The starting design is an 84-residue minibinder that rests its second and third helices against a mostly helical face of its target, a STAS/SEC14 domain-containing protein from Cytophagales.

Target sequence: MHLINHHDYLRLSYRPDLRLLFMRWVRPVSSEEHREGYHVALALGREQACGCWLIDLRARGLASVEDFAWVLRAFRERLAEAVPAPRRIAYLVTPYQAEVMNERLRQLEPEVPEATRLGAAVQAFTEELPAQHWLQAGR

Starting design: HRVKSLDEIFEELREYARELEGRDLEKERDNIMFDLGFILVKIGRKNPALHAAAESLLRRAMREDDLAKIMEMMRDFYERYKGS

Structure prediction before any mutation:
């Protein structure tokens, strides 16, 4: 297992037995911290050749619309370039977060580059085990 | 394919610092930080004693607006830690 405790706001791990990357945000963050966390996480994902990620947002909260747009465009593009298929992102969220996140995805979907949409599957979950099972089934 | 040695990864860092010459940091910041992160995570994985220093370099580079200073940080890291 490879574990990164990135300051006081992000815990990253790779579980080789599951072949999953866990990105656990543990408090609200600034826009700078948000980008920093994704840069570090992508470096780990590339090194492990792992595109199947559980991203736990429950303690962080949802990013601003602008920061989320950056994830959909800049981060997703580099994920598709840097990490081989399969690529799956499971967001672990509260029920309120899931409702808001799905609305944001619908609003931003027309602007997401086609290549990044074709390179990853994304789904929100309110429970961890179903999220892990979905990530593993897509493998 | 082949697992690179720590010395080889340090040479990647030195070479990348040279490759940054003349780049436009304002336009390329995200790609530069992703590439730098790729190298530094490999260093910290090969030598866990360097993990904190590699994270510190990435964080400082992400906050720096002067590409020449970022290049100097990378060269200083190389000189201080190569051969570790």
């Amino acid at each position: 297992m490879h574990l990164i405790n990135h300051h006081d706001y992000l815990r990253l791990s790779y579980r080789p037995d599951l072949r999953l990357l866990f990105m656990r945000w543990v408090r609200p963050v600034s826009s700078e911290e948000h980008r920093e966390g994704y840069h570090v996480a992508l470096a780990l994902g590339r090194e492990q050749a792992c595109g199947c990620w559980l991203i736990d947002l429950r303690a962080r909260g949802l990013a601003s619309v602008e920061d989320f747009a950056w994830v959909l465009r800049a981060f997703r593009e580099r994920l598709a370039e840097a990490v081989p298929a399969p690529r799956r992102i499971a967001y672990l969220v509260t029920p309120y977060q899931a409702e808001v996140m799905n609305e944001r995805l619908r609003q931003l979907e027309p602007e997401v580059p086609e290549a990044t949409r074709l390179g990853a599957a994304v789904q929100a979950f309110t429970e961890e085990l179903p999220a892990q099972h979905w990530l593993q089934a897509g493998r | 394919h082949r697992v690179k040695s720590l010395d080889e990864i340090f040479e990647e860092l030195r070479e990348y610092a040279r490759e940054l010459e003349g780049r436009d940091l304002e336009k390329e910041r995200d790609n530069i930080m992703f590439d730098l992160g790729f190298i530094l995570v490999k260093i910290g994985r090969k030598n866990p004693a360097l993990h904190a220093a590699a994270e510190s370099l990435l964080r400082r580079a992400m906050r720096e607006d002067d590409l020449a200073k970022i290049m100097e940080m990378m060269r200083d890291f190389y000189e201080r830690y190569k051969g570790s």

On the binder's helix 2, Phe34, Phe38 and Val41 cover a patch around target Leu42 and Ala43, flanked by salt bridges. From helix 3, Arg59, Met62 and Arg63 reach the area around target Glu32 and Glu36. The structures, and every verdict on whether a change helps, hurts or leaves binding alone, come from computation rather than measurement.

## Round 1: R59E

Binder Arg59 hydrogen-bonds to target His7 and lies against Glu36. With R59E, would you expect a stronger or weaker binder?

Result: Weaker, by prediction, and no reliable pose emerges. Glutamate probably forfeits the hydrogen bond while bringing negative charge to an acidic patch.

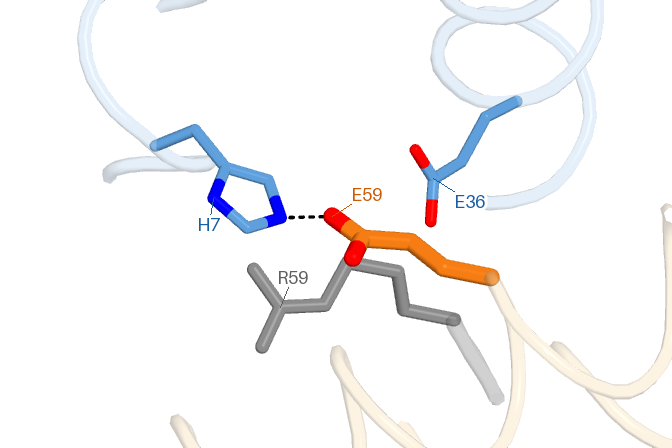
R59E beside target His7 and Glu36, with the old side chain gray, the new one orange and target residues blue. Each close-up shows one of several predicted models, with close polar atoms joined by dashes; the description keeps to bonds found in a majority of the models.

## Round 2: N31Y+D35W

On helix 2, binder Asn31 hydrogen-bonds to target Arg78, and binder Asp35 forms a salt bridge with it. What's the likely effect of N31Y+D35W?

Result: A predicted loss in binding, with the binder's placement uncertain. Two bulky rings may serve that arginine less well than the polar pair, though neither change is tested alone.

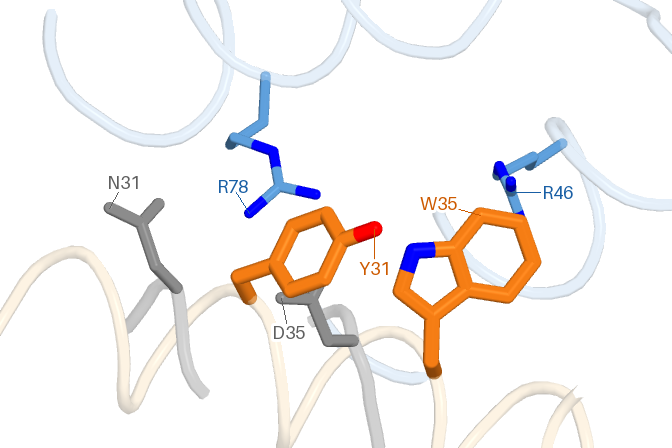
N31Y+D35W, laid onto the earlier design's pose, near target Arg46 and Arg78.

## Round 3: F38L

Binder Phe38 nestles among target Leu42, Ala43, Arg46 and Ala82. What happens to binding if we go with F38L?

Result: Predicted binding gets weaker, and the complex cannot be modelled with confidence. Leucine is still hydrophobic, but may lack the broad, flat face this patch suits.

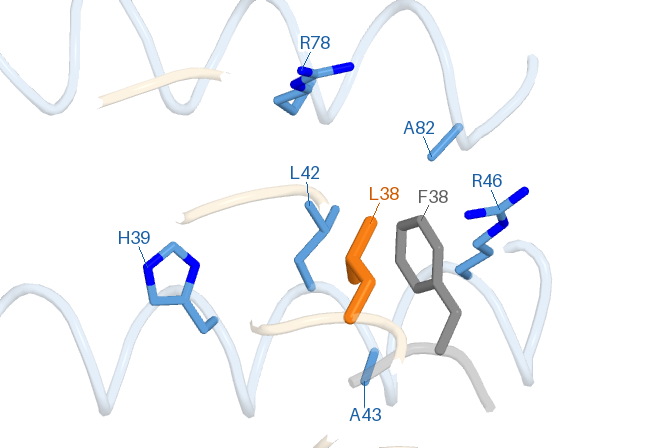
F38L among target Leu42, Ala43, Arg46 and Ala82.

## Round 4: R45S

Binder Arg45, on helix 2, leans on target Glu47 in a salt bridge. Would the R45S variant bind less well than the running best?

Result: Yes, it is predicted to, so the starting design stays. There is no dependable pose to inspect, but serine may be too short to cover this edge of the site.

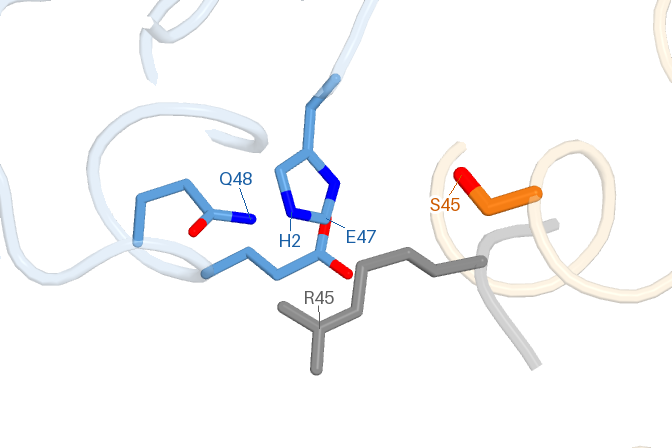
R45S near target His2, Glu47 and Gln48.

## Round 5: E55M

Binder Glu55, on helix 3, only grazes Ile4 and His6 on a target strand. Would you call the E55M variant a stronger or weaker binder?

Result: Far stronger, by prediction, and it becomes the running best. Met55 settles against target His6, and binder Phe34 gains target Phe75. Binder Asn31 loses its hydrogen bond to target Arg78, and binder Arg59 its packing against target His7. A flexible nonpolar chain probably covers the strand better than a carboxylate, which prefers water.

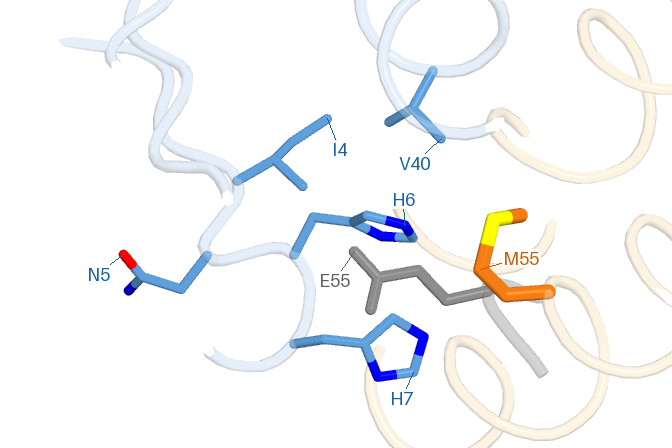
E55M beside target Ile4, His6 and Val40.

## Round 6: N31H+F38Y

Binder Asn31 now just brushes target Arg78, while binder Phe38 contacts target Leu42, Ala43, Arg46 and Ala82. What's the likely effect of N31H+F38Y?

Result: A predicted gain in binding, and both changes carry forward. His31 rests on target Arg78, Tyr38 keeps target Ala43 and Arg46, and binder Asp35 adds a salt bridge to that Arg46. Tyrosine's hydroxyl may suit the polar rim, but this round cannot divide the credit.

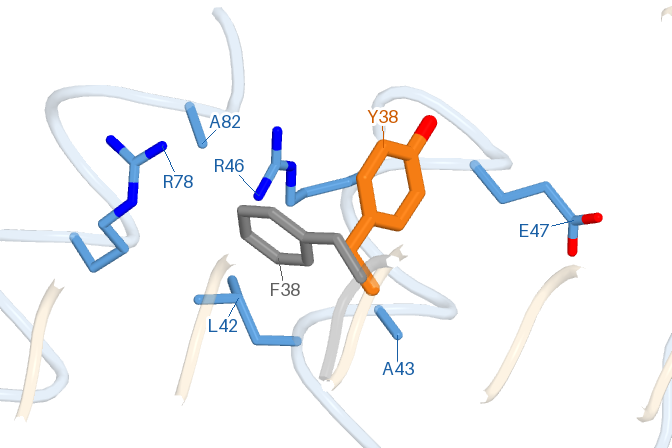
F38Y among target Leu42, Ala43, Arg46 and Glu47.

## Round 7: Y38M

Binder Tyr38 lies across target Ala43 and Arg46. What happens to binding with Y38M?

Result: Predicted binding gets much weaker. Met38 keeps both contacts and adds target Leu42, and binder His31 gains a hydrogen bond to target Arg78. However, binder Asp35 loses its bridge to target Arg46, and binder Asp30 its packing against target Trp70. A rigid ring may support the surrounding contacts better than a flexible chain.

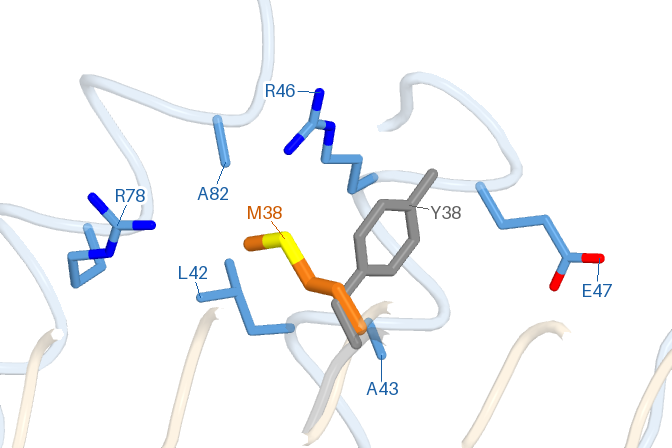
Y38M beside target Leu42, Ala43 and Arg46.

## Round 8: K42R

Binder Lys42, on helix 2, has no lasting partner on the target. Would the K42R variant bind less well than the running best?

Result: No, it is predicted to bind better, and the change is kept. Arg42 only skims target Glu47. Its longer reach toward that acid may help, though so faint a contact explains little.

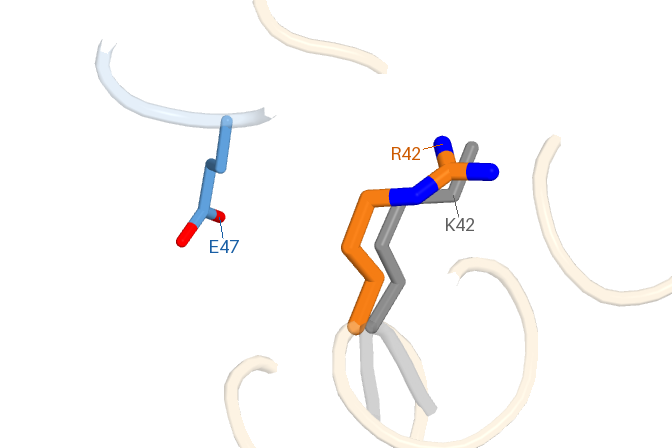
K42R near target Glu47.

## Round 9: F34Y+R63K

Binder Phe34 sits among target His39, Leu42, Trp70, Phe75 and Arg78, and binder Arg63 forms a salt bridge with target Glu32. Would F34Y+R63K make a stronger or weaker binder?

Result: Much weaker, as computed. Tyr34 loses target Trp70 and Phe75, while Lys63 touches target Glu32 without the bridge. The hydroxyl may fit poorly beside those rings, but either change could be responsible.

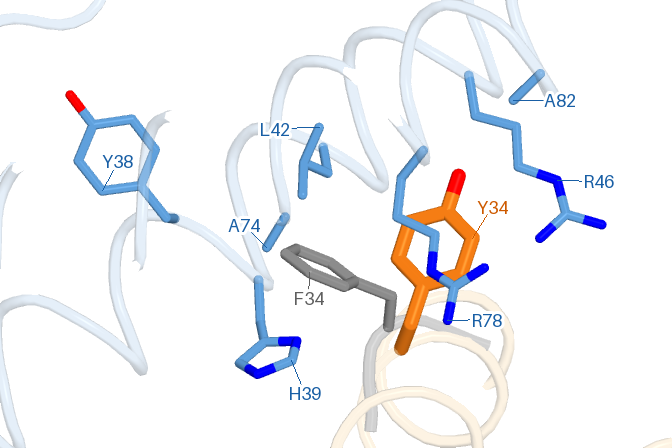
F34Y among target His39, Leu42, Ala74 and Arg78.

## Round 10: Y38M+L58F

Binder Tyr38 contacts target Ala43, Arg46 and Glu47, while binder Leu58, on helix 3, hardly reaches target His39. What's the likely effect of Y38M+L58F?

Result: A large predicted loss. Phe58 meets target His39 and Met38 trades target Glu47 for Leu42, but binder Asp30 and His31 let go of target Trp70 and Arg78, respectively. Given round 7, the missing ring at 38 is a plausible cause, leaving the effect of L58F unknown.

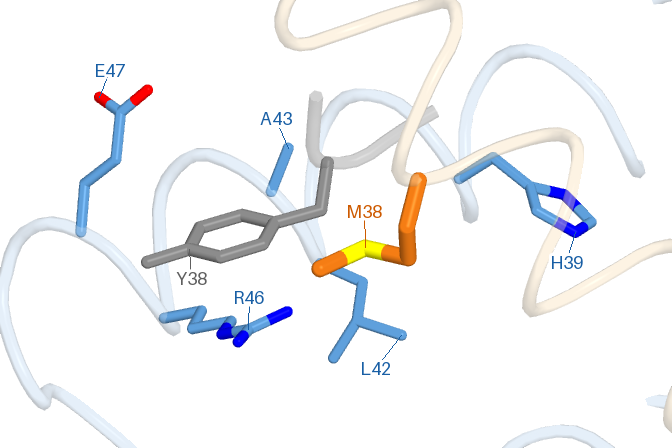
Y38M near target Leu42, Ala43, Arg46 and Glu47.

## Round 11: G37A

Binder Gly37, within helix 2, makes only glancing contact with target Ala43. What happens to binding if we go with G37A?

Result: Predicted binding improves, giving a new running best. Ala37 presses on target His39, while binder Arg42 and Arg45 settle against target Glu47 and Leu44, respectively. The methyl group probably fills a small gap, and alanine may also steady the helix.

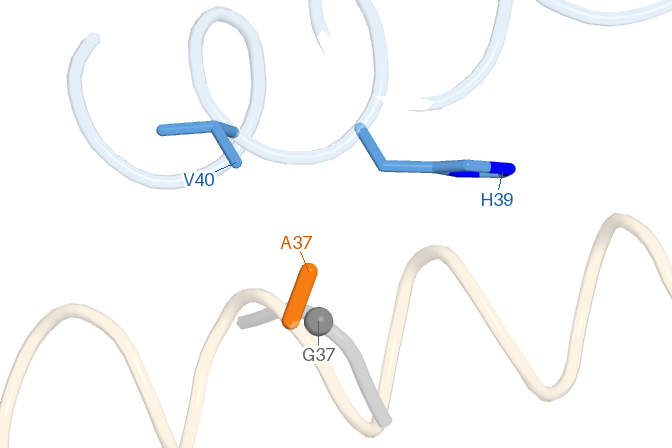
G37A beside target His39 and Val40.

## Round 12: R45E

Binder Arg45 now hydrogen-bonds to target His2, touches Leu44 and pairs with Glu47. Would the R45E variant bind less well than the running best?

Result: No, about as well by prediction, and Arg45 stays. Glu45 sits near the like charge of target Glu47, which binder Arg42 no longer rests on. These contacts do not explain the tolerance, which suggests the salt bridge is dispensable here.

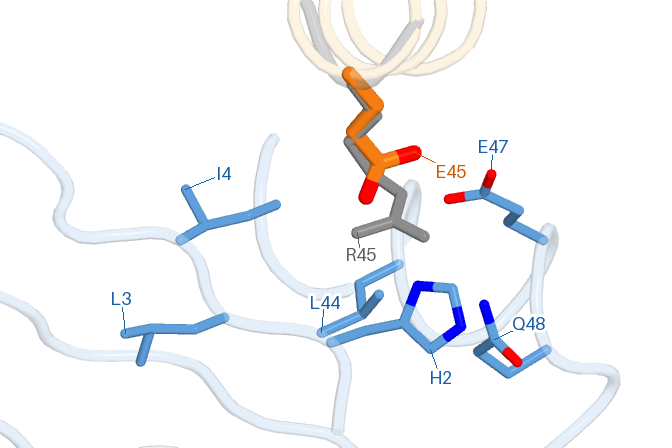
R45E near target His2, Leu44 and Glu47.

## Round 13: H31N+A49S

Binder His31 rests on target Arg78, while binder Ala49, on helix 3, has no regular target contact. Would you call the H31N+A49S variant stronger or weaker?

Result: Neither; predicted binding is comparable, and the pair is not kept. Asn31 makes a backbone hydrogen bond with target Arg78, perhaps replacing the lost packing, and Ser49 finds no partner. This hints that F38Y matters more than N31H in round 6.

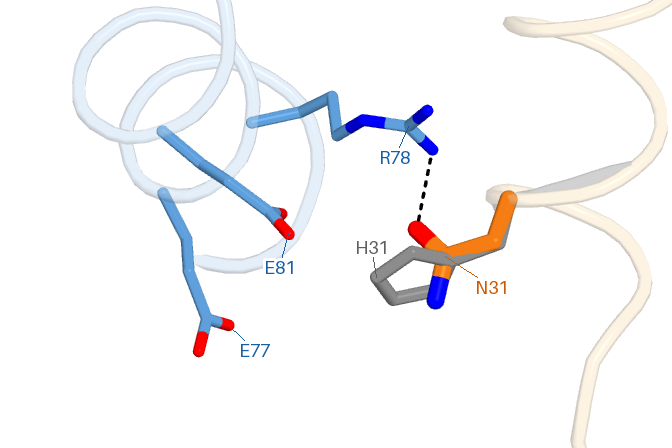
H31N near target Glu77, Arg78 and Glu81.

## Round 14: M33L

Binder Met33, on helix 2, lies against target His39. What's the likely effect of M33L?

Result: No real change in predicted binding, so Met33 remains. Leu33 scarcely reaches the histidine, which may matter little because other binder residues also cover it.

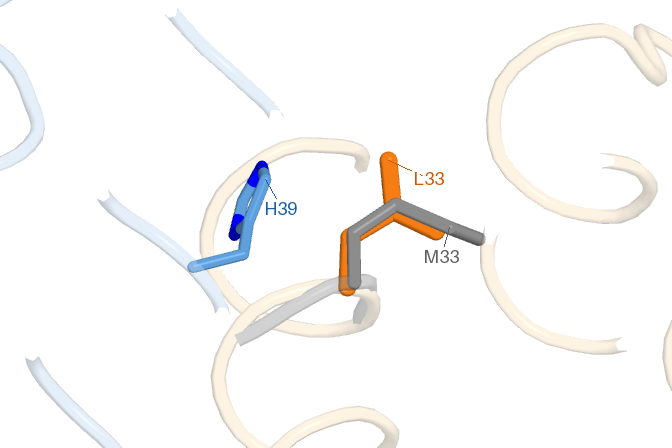
M33L beside target His39.

## Round 15: F34D

Binder Phe34 is surrounded by target His39, Leu42, Trp70, Ala74, Phe75 and Arg78. What happens to binding with F34D?

Result: It is computed to be roughly unchanged, and Phe34 stays. Asp34 gives up much of the packing, but still touches target Leu42, hydrogen-bonds to His39 and forms a salt bridge with Arg78. These polar bonds plausibly compensate for the ring.

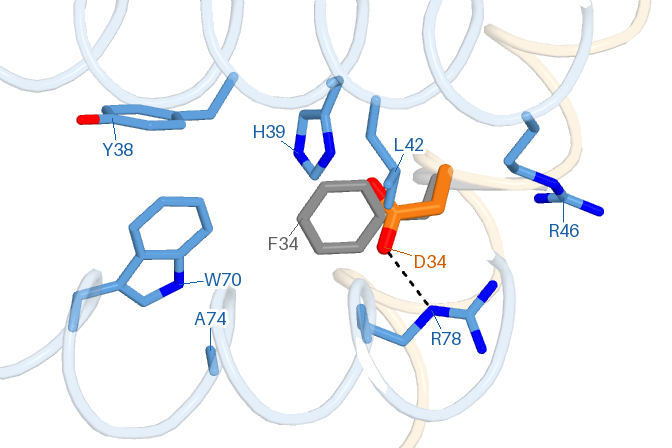
F34D among target His39, Leu42, Trp70 and Arg78.

## Round 16: A37E+R45F

Binder Ala37 abuts target His39, and binder Arg45 engages target His2, Leu44 and Glu47. Would A37E+R45F bind less well than the running best?

Result: Yes, far less well by prediction, with no trustworthy pose. Glutamate may be too large and charged for the space alanine fills, although the ring at 45 could also contribute.

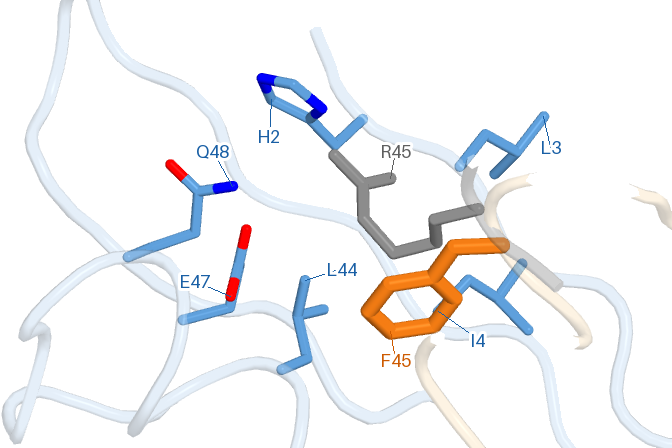
R45F near target His2, Leu44 and Glu47.

## Round 17: Y38V

Binder Tyr38 spans target Ala43, Arg46 and Glu47. If Y38V were made, would you expect a stronger or weaker binder?

Result: Weaker, as modelled. Val38 retains target Ala43 and Arg46, but binder Asp35 loses its bridge to the latter, and binder Arg42 and Arg45 lose packing against target Glu47 and Leu44, respectively. Again, the ring appears to support its neighbors.

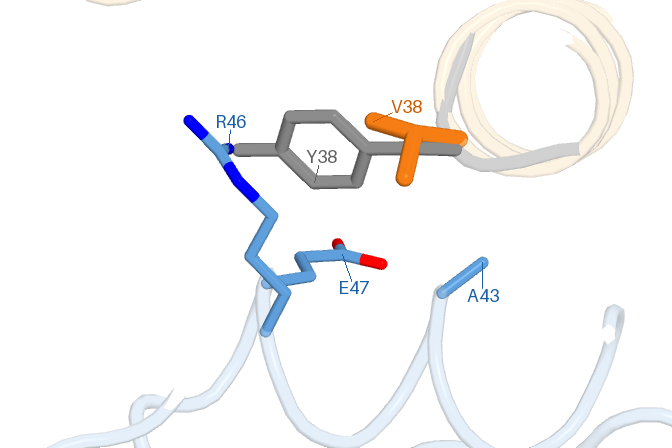
Y38V beside target Ala43, Arg46 and Glu47.

## Round 18: R42H+R59K

Binder Arg42 leans on target Glu47, while binder Arg59 hydrogen-bonds to target His7 and pairs with Glu36. What's the likely effect of R42H+R59K?

Result: A predicted loss in binding. His42 only grazes target Glu47, and Lys59 bridges target Glu32 and Glu36 but leaves His7. Binder Tyr38 and Arg45 also shed some packing. Arginine's reach may matter at either changed position.

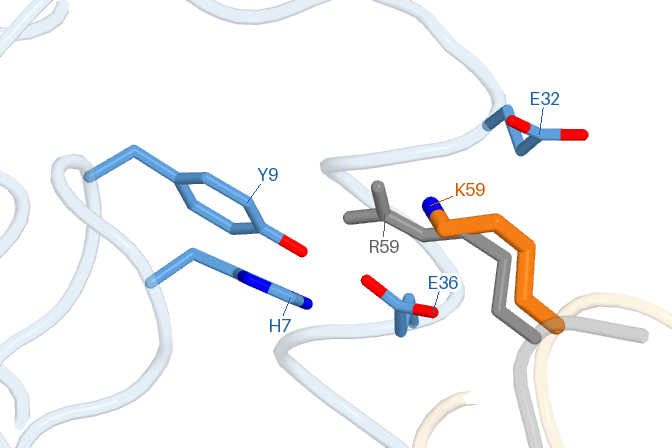
R59K near target His7, Glu32 and Glu36.

## Round 19: D30K+M62V

Binder Asp30, on helix 2, hydrogen-bonds to target Trp70 and touches Ala74, while binder Met62 covers target Arg35, Glu36 and His39. What happens to binding with D30K+M62V?

Result: Predicted binding gets much weaker. Lys30 gains a salt bridge to target Glu77 but loses Trp70, Val62 holds no lasting contact, and binder Met33 slips off target His39. Valine's short reach, the lost hydrogen bond or both may be responsible.

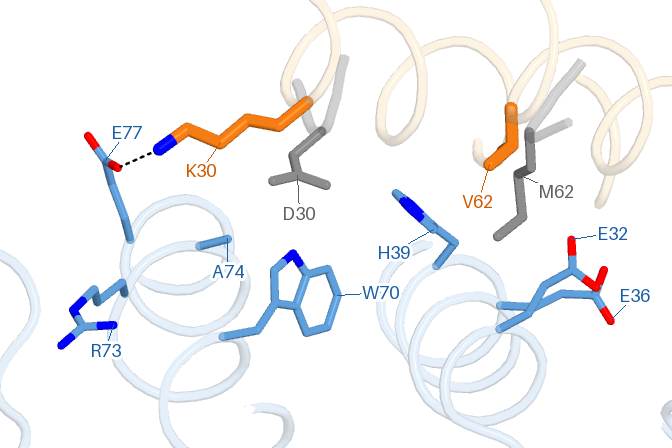
D30K+M62V near target Glu36, His39, Trp70 and Glu77.

## The overall best

The best design comes from round 11 and carries N31H+G37A+F38Y+K42R+E55M. It is predicted to bind far better than the start, with a confidently modelled interface.

Final design: HRVKSLDEIFEELREYARELEGRDLEKERDHIMFDLAYILVRIGRKNPALHAAAMSLLRRAMREDDLAKIMEMMRDFYERYKGS

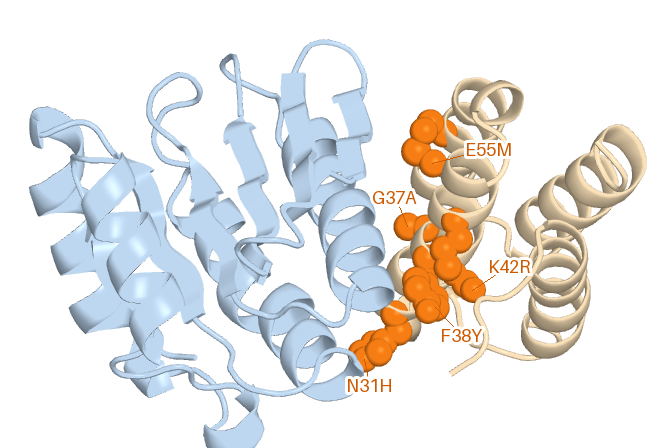
The whole final complex, with the target pale blue, the binder pale orange and side chains that differ from the start as orange spheres.

## What this target wants

The predictions favor an aromatic ring at binder position 38, over target Ala43 and Arg46, a small alanine at 37 against target His39, and arginine at 42 toward target Glu47. On helix 3 they strongly favor methionine over glutamate at 55, beside target His6.

They also support keeping binder Asp30 by target Trp70, binder Asp35 between target Arg46 and Arg78, and binder Arg59, Met62 and Arg63 around target Glu32 and Glu36, although most of that evidence comes from paired changes. Binder position 34 accepts either phenylalanine's packing or aspartate's polar bonds, 31 takes histidine or asparagine, and 33 takes methionine or leucine. Position 45 tolerates glutamate in the final design, though serine fares worse in the starting one.

The predictions argue against aliphatic side chains at binder position 38 and an acid at 59. With less certainty about the individual changes, they also disfavor bulky aromatics at 31 and 35, tyrosine at 34, glutamate at 37 and a short side chain at 62.